Design review of a minibinder against a TRAM domain-containing protein

Target sequence: MEEQAGISRAINNTLIGTRQEVLVEGNGDLAGYTHVGRCRRQAPEIDGVTHLKGGTPKTGDLVSCRITDADDYDLFAEIC

Starting binder sequence: SMARTRYLLKQLGLPAPTTRKEALEVLIEVLKHLIKVGSTPKYAADMTKRAKKMTKAQRIKRIGIFLEIIRENA

This is the structural model for those sequences.
């Protein structure tokens, strides 16, 4: 878990500023980020999500996003 | 930046944290403000649980992210 978290942190930081495809999984619970999804680069065993803002996506959509920020587990993204 | 984070904390009447423990205390207060602008109480509770395992630097990073969200959605 700690080794996987360290790997995810390193990977997540490299994604800032890049465009990634995100599979929309549902409604968001963070102010301003109306949806949540998962980027292909996020490992399934990690409890991280990608917080999505902008656009009007639906669950199941694969959307192109710019990653604007990241931490150990989560990504923050704008639909583009 | 820490300067911008300190500025935004001051706007909420919160101190800039200097220790890992203080960073957790400030983060919890910031989450209360995050609820006021539209986050769910469940998100705040889940984040609090995760934050207990975070380093000082990780906590400060999350504070900065949430402060920008609060400003954008106030």
């Amino acid at each position: 878990m700690e080794e996987q978290a360290g790997i995810s942190r390193a990977i997540n930081n490299t994604l800032i500023g890049t465009r990634q495809e995100v599979l929309v999984e549902g409604n968001g619970d963070l102010a301003g980020y109306t949806h949540v999804g998962r980027c292909r680069r996020q490992a399934p065993e990690i409890d991280g999500v990608t917080h999505l803002k902008g656009g009007t996506p639906k669950t199941g959509d694969l959307v192109s996003c710019r990653i604007t920020d990241a931490d150990d587990y989560d990504l923050f993204a704008e639909i583009c | 930046s820490m300067a911008r984070t300190r500025y935004l904390l001051k706007q909420l009447g919160l101190p800039a944290p200097t220790t890992r423990k203080e960073a957790l205390e400030v983060l919890i207060e910031v989450l209360k403000h995050l609820i006021k602008v539209g986050s769910t109480p469940k998100y705040a509770a889940d984040m609090t649980k995760r934050a207990k395992k975070m380093t000082k630097a990780q906590r400060i990073k999350r504070i900065g992210i949430f402060l920008e969200i609060i400003r954008e959605n106030a």

The target was a TRAM domain-containing protein from Syntrophobacterales bacterium RBG_19FT_COMBO_59_10, or possibly one domain of it, and the binder was a helical design of 74 residues. One side of the site was a largely nonpolar patch formed by the target's Leu30, Ala31 and Tyr33, with Asp29 at its edge. The binder covered it with Leu34, Ser39, Thr40, Tyr43, Phe66 and Ile69.

The other side was acidic, with the target's Asp69, Asp71, Asp72 and Asp74 running from a strand into a loop. These faced the binder's Arg50, Gln58, Lys61 and Arg62. Binder Ile65 lay against target Asp69 and Phe76, and binder Glu72 paired with target Lys53. All structures, and all judgments of whether binding rose, fell or held, came from computation rather than experiment.

The first mutant changed Lys61 to Arg, in the binder's fourth helix, and ranked higher than the starting design. Lysine had formed a salt bridge with target Asp69. Arginine kept it and added a hydrogen bond to the backbone of target Ala70. Its broad guanidinium group can donate hydrogen bonds in several directions, which may have helped in this setting. The swap was carried forward.

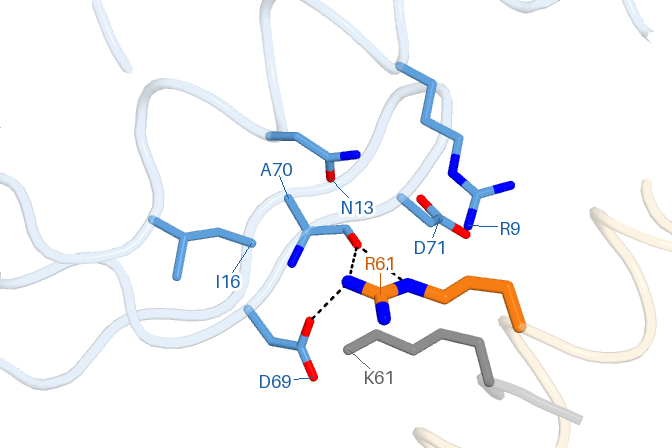
Lys61 to Arg, with the old side chain in gray, the new one in orange and target residues, including Asp69, Ala70 and Asp71, in blue. Dashes in these pictures mark polar contacts in a single prediction; the description keeps to bonds found in a majority of the models.

Ser39 to Phe together with Gln58 to Lys ranked far lower than the best design so far, and both swaps were dropped. Ser39, in a binder loop, had touched target Leu30 and hydrogen bonded to the backbone of target Ala31, while Gln58, in the fourth helix, had hydrogen bonded to target Asp72. The mutant could not be placed reliably on the target. Phenylalanine is much bulkier than serine and lacks its hydroxyl, which offered a possible cause, though either swap could have been responsible.

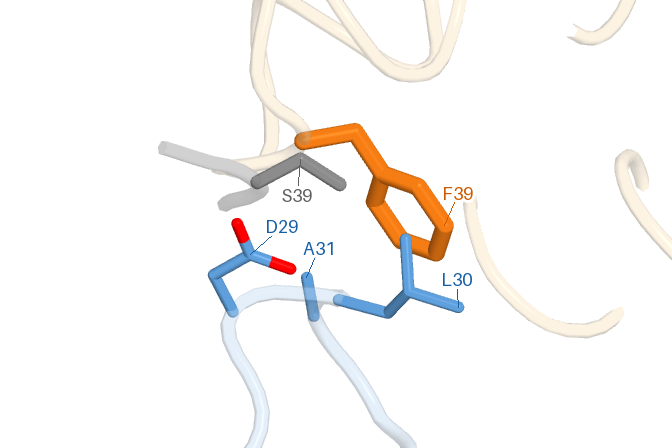
Ser39 to Phe beside target Asp29, Leu30 and Ala31.

With Val37 to Ile and Gln58 to Arg, computed binding went down. In the second helix, isoleucine turned a glancing contact with target Ala31 into a firmer one. Arg58 replaced the hydrogen bond to target Asp72 with a salt bridge, but also brought its positive charge near target Arg9. That repulsion may have outweighed the apparent gains. Neither swap was kept.

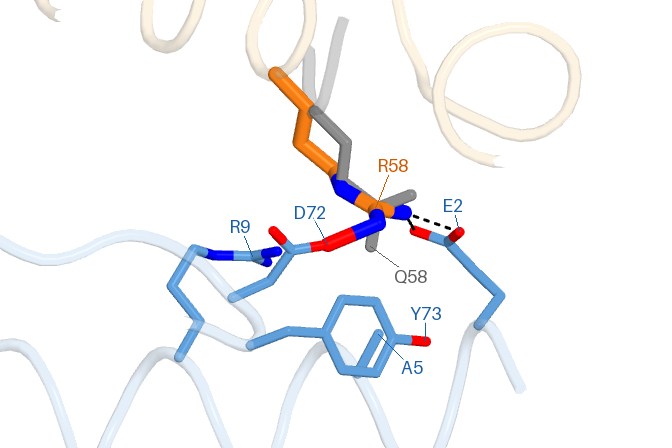
Gln58 to Arg with target Arg9, Asp72 and Tyr73.

Arg62 to Asn, made alone in the fourth helix, was far inferior by the score. Arginine had formed salt bridges with target Asp71 and Asp74, and without it no dependable binding arrangement emerged. Asparagine is shorter and neutral, so it probably could neither span those carboxylates nor offset their charge. Arg62 stayed.

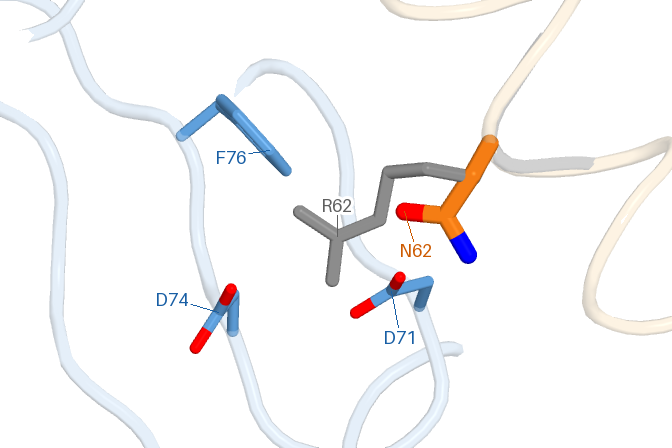
Arg62 to Asn, overlaid on the earlier design's pose, with target Asp71, Asp74 and Phe76.

A mutant combining Tyr43 to Ser with Arg61 to Tyr was expected to be a much weaker binder and was set aside. Tyr43, in the third helix, had rested against target Asp29 and Leu30, and Arg61 had held target Asp69 and the Ala70 backbone. The mutant's position on the target was uncertain. Losing a ring on one side of the site and a positive charge on the other could have loosened both.

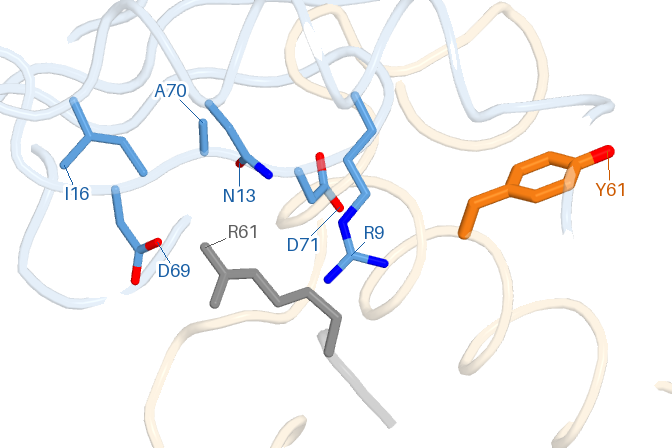
Arg61 to Tyr, superimposed on the earlier design's pose, near target Asp69, Ala70 and Asp71.

Tyr43 to Leu with Gln58 to Lys sent computed binding sharply down. Leucine still touched target Asp29 and Leu30, and lysine made a salt bridge with target Asp72. Elsewhere, binder Arg50 gained a hydrogen bond to the backbone of target Asp47, binder Arg61 gained one to target Asn13, and binder Asn73 met target Ala31. These contacts did not explain the loss. The best design so far still carried only Arg61 as a change.

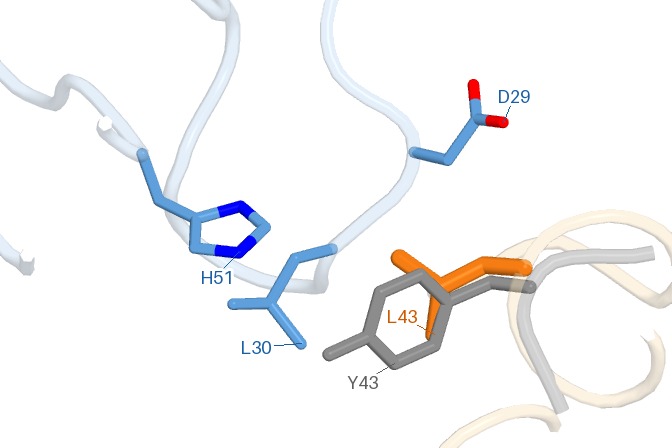
Tyr43 to Leu beside target Asp29, Leu30 and His51.

Ser39 to Thr with Ala45 to Lys was superior by the score. Threonine preserved serine's contact with target Leu30 and its hydrogen bond to the target's Ala31 backbone, while adding a methyl group that might suit this nonpolar patch. Position 45, in the third helix, had no lasting contact with the target before or after, although lysine made the binder more positive toward an acidic site. Binder Tyr43 now also reached target His51, and binder Asn73 reached target Ala31. The gain could not be assigned to either swap, and both were carried forward.

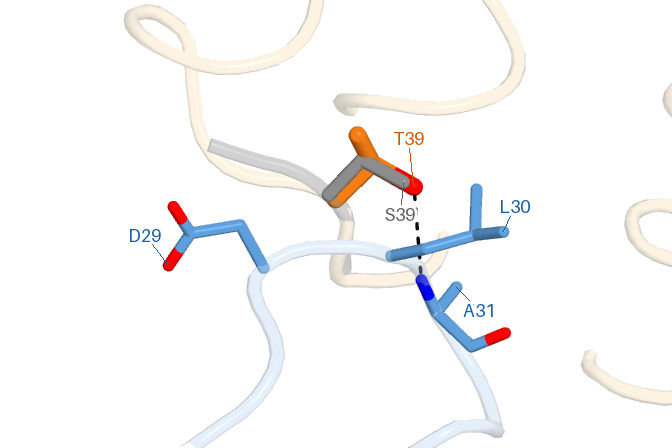
Ser39 to Thr with target Asp29, Leu30 and Ala31.

Tyr43 to Thr with Arg62 to Lys ranked far below that design and was discarded. Threonine hydrogen bonded to target Asp29 but gave up the ring's contacts with target Leu30 and His51. Lysine retained the salt bridges to target Asp71 and Asp74. Binder Met47 came against target Leu30, and binder Arg50 bonded to the backbone of target Asp47. The missing ring was a plausible cause, but lysine may also have bridged the aspartates less well than arginine.

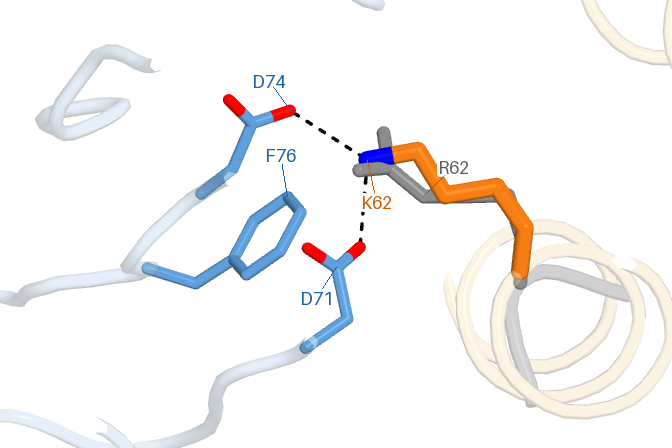
Arg62 to Lys near target Asp71, Asp74 and Phe76.

When Arg62 to Phe was paired with Ile69 to Phe, computed binding fell steeply. Ile69, in the fourth helix, had nestled among target Leu30, Ala31 and Tyr33. The mutant gave no trustworthy complex, so any crowding by a ring there was conjecture. Removing the charge that faced target Asp71 and Asp74 might have been enough, as the asparagine mutant suggested. Both original residues were retained.

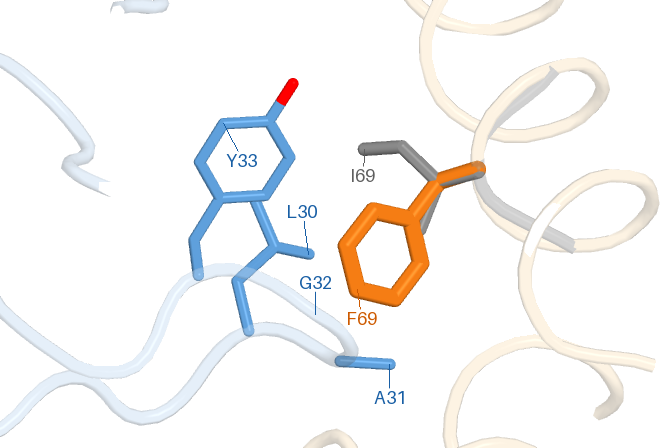
Ile69 to Phe, overlaid on the earlier design's pose, with target Leu30, Ala31, Gly32 and Tyr33.

Arg50 to Met with Phe66 to Tyr was expected to be a stronger binder than the best design so far. In the third helix, Arg50 had formed a salt bridge with target Asp74, whereas methionine made no consistent target contact. In the fourth helix, Tyr66 lay against target Leu30 as phenylalanine had. The contacts gave no clear reason for the gain, and the swaps were not tested apart. Binder Arg62 still engaged target Asp74, so another arginine there may have been dispensable. Both swaps joined Thr39, Lys45 and Arg61.

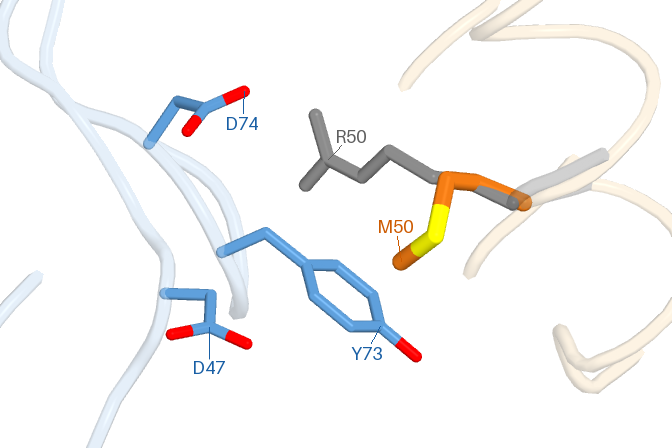
Arg50 to Met with target Asp47, Tyr73 and Asp74.

Tyr43 to His with Gln58 to His was far inferior by the score and was not adopted. By this stage Gln58 touched and hydrogen bonded to target Asp72 and Tyr73, while Tyr43 covered target Asp29, Leu30 and His51. How the mutant would sit was unresolved. Histidine offers less surface than tyrosine and less flexibility than glutamine, so it may have fitted poorly at either position.

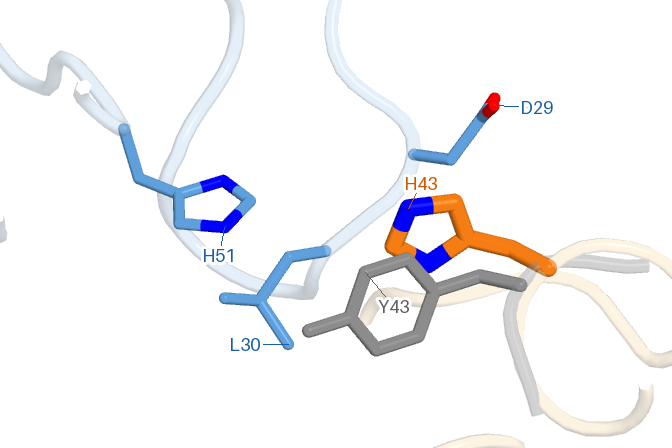
Tyr43 to His, superimposed on the earlier design's pose, beside target Asp29, Leu30 and His51.

The mutant with Arg62 to His and Tyr66 to Ile ranked far lower, and the binder was modelled in a different pose. His62 touched target Ile11 and hydrogen bonded to target Glu45, in place of arginine's salt bridges with target Asp71 and Asp74. Ile66 lost the contact with target Leu30 and found no stable alternative. The new contacts probably reflected a binder displaced from its original seat. Neither swap was kept.

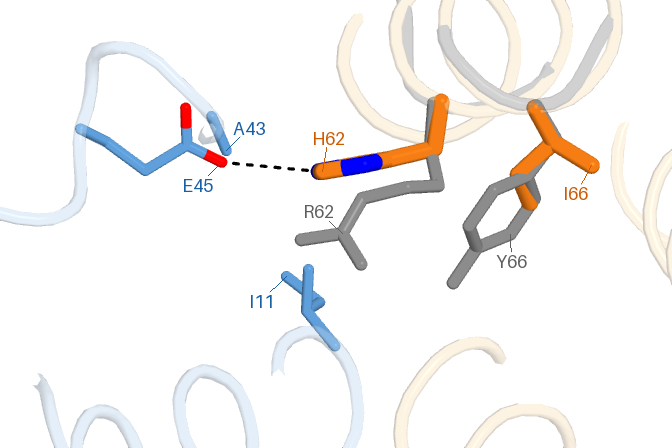
Arg62 to His and Tyr66 to Ile, with the old binder overlaid on the new pose, near target Ile11, Ala43 and Glu45.

Computed binding also dropped a long way with Arg62 to Ser and Glu72 to Ala. These fourth-helix swaps removed the positive partner of target Asp71 and Asp74 and the negative partner of target Lys53, and no reliable placement remained. Small neutral side chains presumably could not replace the salt bridges, though the cost of losing Glu72 could not be separated from that of losing Arg62. The mutant was dropped.

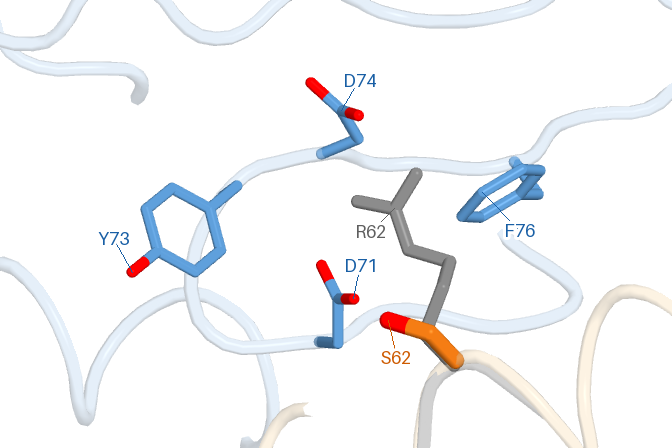
Arg62 to Ser, laid over the earlier design's pose, with target Asp71, Tyr73, Asp74 and Phe76.

Ile65 to Asp with Glu72 to Ser was expected to be a far weaker binder and was likewise dropped. Ile65, in the fourth helix, had lain against target Asp69, Asp71 and Phe76, and Glu72 had paired with target Lys53. The modelled complex was too uncertain to interpret. In the earlier arrangement, aspartate would have put a negative charge between acidic residues and taken nonpolar cover from the phenylalanine, a likely penalty on top of the lost salt bridge.

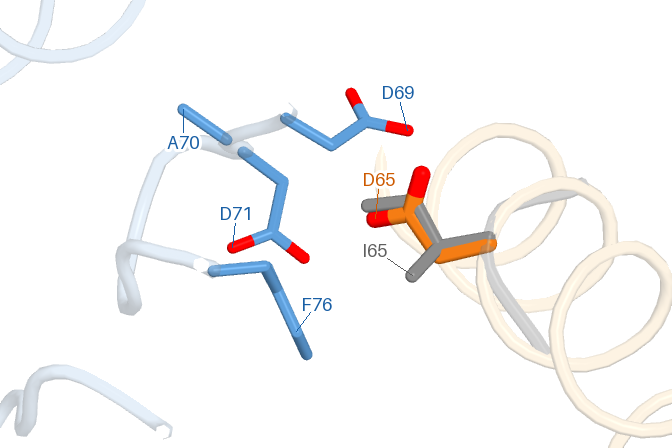
Ile65 to Asp, overlaid on the earlier design's pose, among target Asp69, Ala70, Asp71 and Phe76.

Thr40 to Tyr left computed binding essentially unchanged. Both residues touched target Asp29 and made the same backbone-to-backbone hydrogen bond with it. Such a bond does not require a particular side chain, which probably explained why this loop position accepted a large ring. The best design so far kept Thr40.

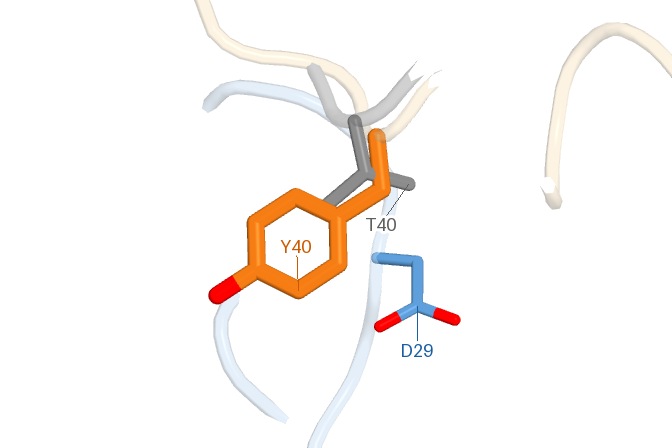
Thr40 to Tyr beside target Asp29.

Met54 to Leu with Glu72 to Lys ranked much lower. In a binder loop, leucine preserved methionine's contact with target Tyr73, but binder Gln58 lost both its hydrogen bond and its packing with that tyrosine. Lys72 turned the salt bridge with target Lys53 into a meeting of positive charges. Repulsion was the more obvious suspect, although the disturbance around target Tyr73 may have contributed. Neither swap went forward.

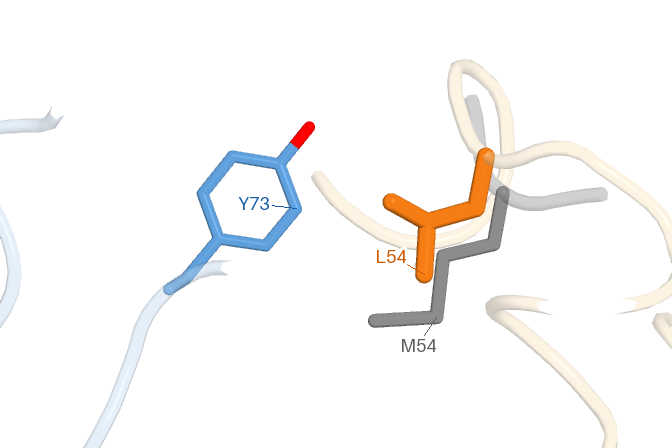
Met54 to Leu next to target Tyr73.

Arg61 to Lys, which restored the starting residue, ranked about level with the best design so far. Lysine kept the salt bridge with target Asp69 and the contact with target Asp71, but lost the hydrogen bond to the target's Ala70 backbone. Arginine's earlier advantage therefore seemed to depend on the rest of the binder, and that bond appeared to add little here. Arg61 was retained.

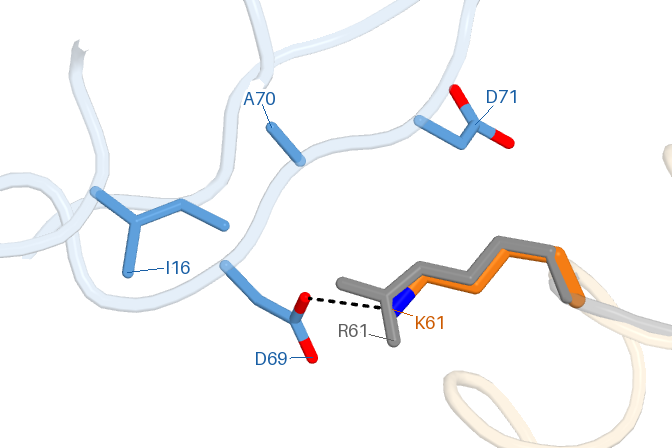
Arg61 to Lys with target Ile16, Asp69, Ala70 and Asp71.

Gln58 to Met with Ile69 to Phe was far inferior by the score and yielded no convincing placement. Methionine is close to glutamine in size but lacks the amide that suited target Asp72 and Tyr73. Phenylalanine again put a rigid ring where isoleucine had fitted against target Leu30, Ala31 and Tyr33. Either could have caused the loss, and both were discarded.

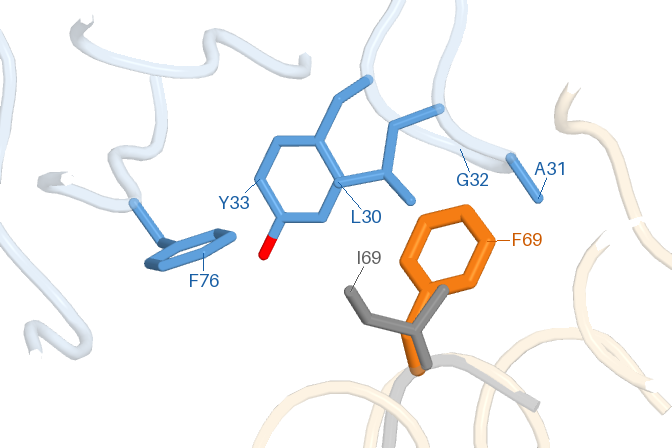
Ile69 to Phe, superimposed on the earlier design's pose, near target Leu30, Ala31, Tyr33 and Phe76.

With Ile69 to Tyr alone, computed binding went down steeply, and isoleucine stayed. The mutant could not be positioned with any certainty. The space beside target Leu30, Ala31 and Tyr33 probably suited a compact aliphatic side chain better than an aromatic one. Both mutants containing Phe69 agreed with that reading, although each carried another swap.

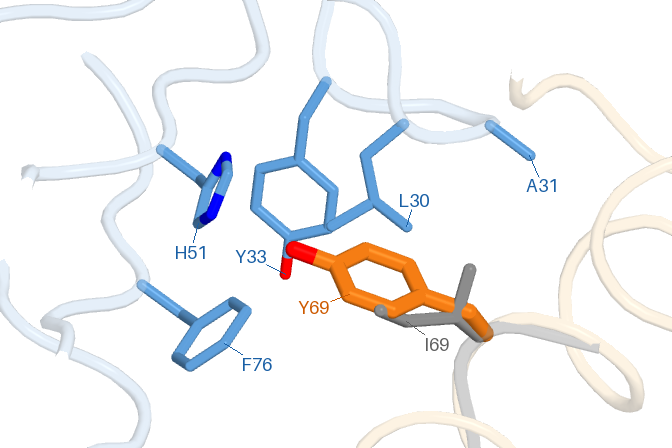
Ile69 to Tyr, laid over the earlier design's pose, with target Leu30, Ala31, Tyr33, His51 and Phe76.

The best design overall carried Ser39 to Thr, Ala45 to Lys, Arg50 to Met, Lys61 to Arg and Phe66 to Tyr. It ranked far higher than the starting design, and its interface was predicted with confidence.

Final binder sequence: SMARTRYLLKQLGLPAPTTRKEALEVLIEVLKHLIKVGTTPKYAKDMTKMAKKMTKAQRIRRIGIYLEIIRENA

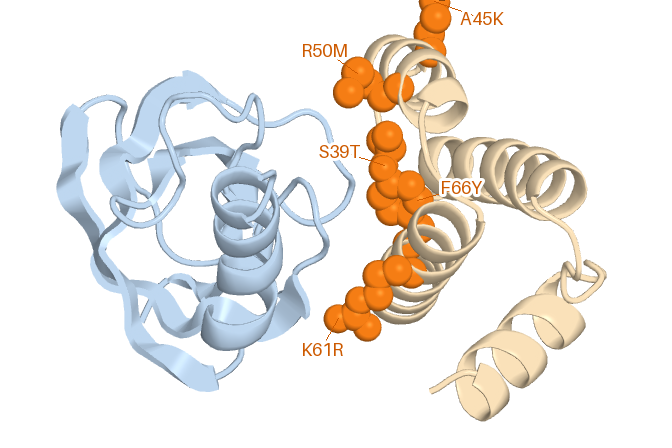
The whole final complex, with the target in pale blue, the binder in pale orange and the side chains that differ from the start as orange spheres.

Against the target's acidic stretch, the predictions favored well-placed positive charge on the binder's fourth helix. Arg62, facing target Asp71 and Asp74, was the clearest case: every mutant that replaced it ranked far lower, though only asparagine was tested alone. Position 61 accepted arginine or lysine opposite target Asp69. Extra salt bridges were no guarantee of better computed binding, since the best design did without Arg50 and all mutants with lysine or arginine at 58 ranked lower. The favored residue there was neutral glutamine, hydrogen bonding to target Asp72 and Tyr73.

Around target Leu30, the predictions favored a small hydroxyl-bearing residue at binder position 39, tyrosine at 43, an aromatic ring at 66 and isoleucine at 69. They also favored nonpolar Ile65 over target Phe76 and acidic Glu72 opposite target Lys53, while position 40 tolerated a larger side chain. Apart from positions 40 and 69, these preferences rested on paired swaps and were less certain. The changes they argued against were a ring at 39 or 69, a smaller residue at 43, a negative charge at 65, a positive charge at 72 and the loss of arginine at 62.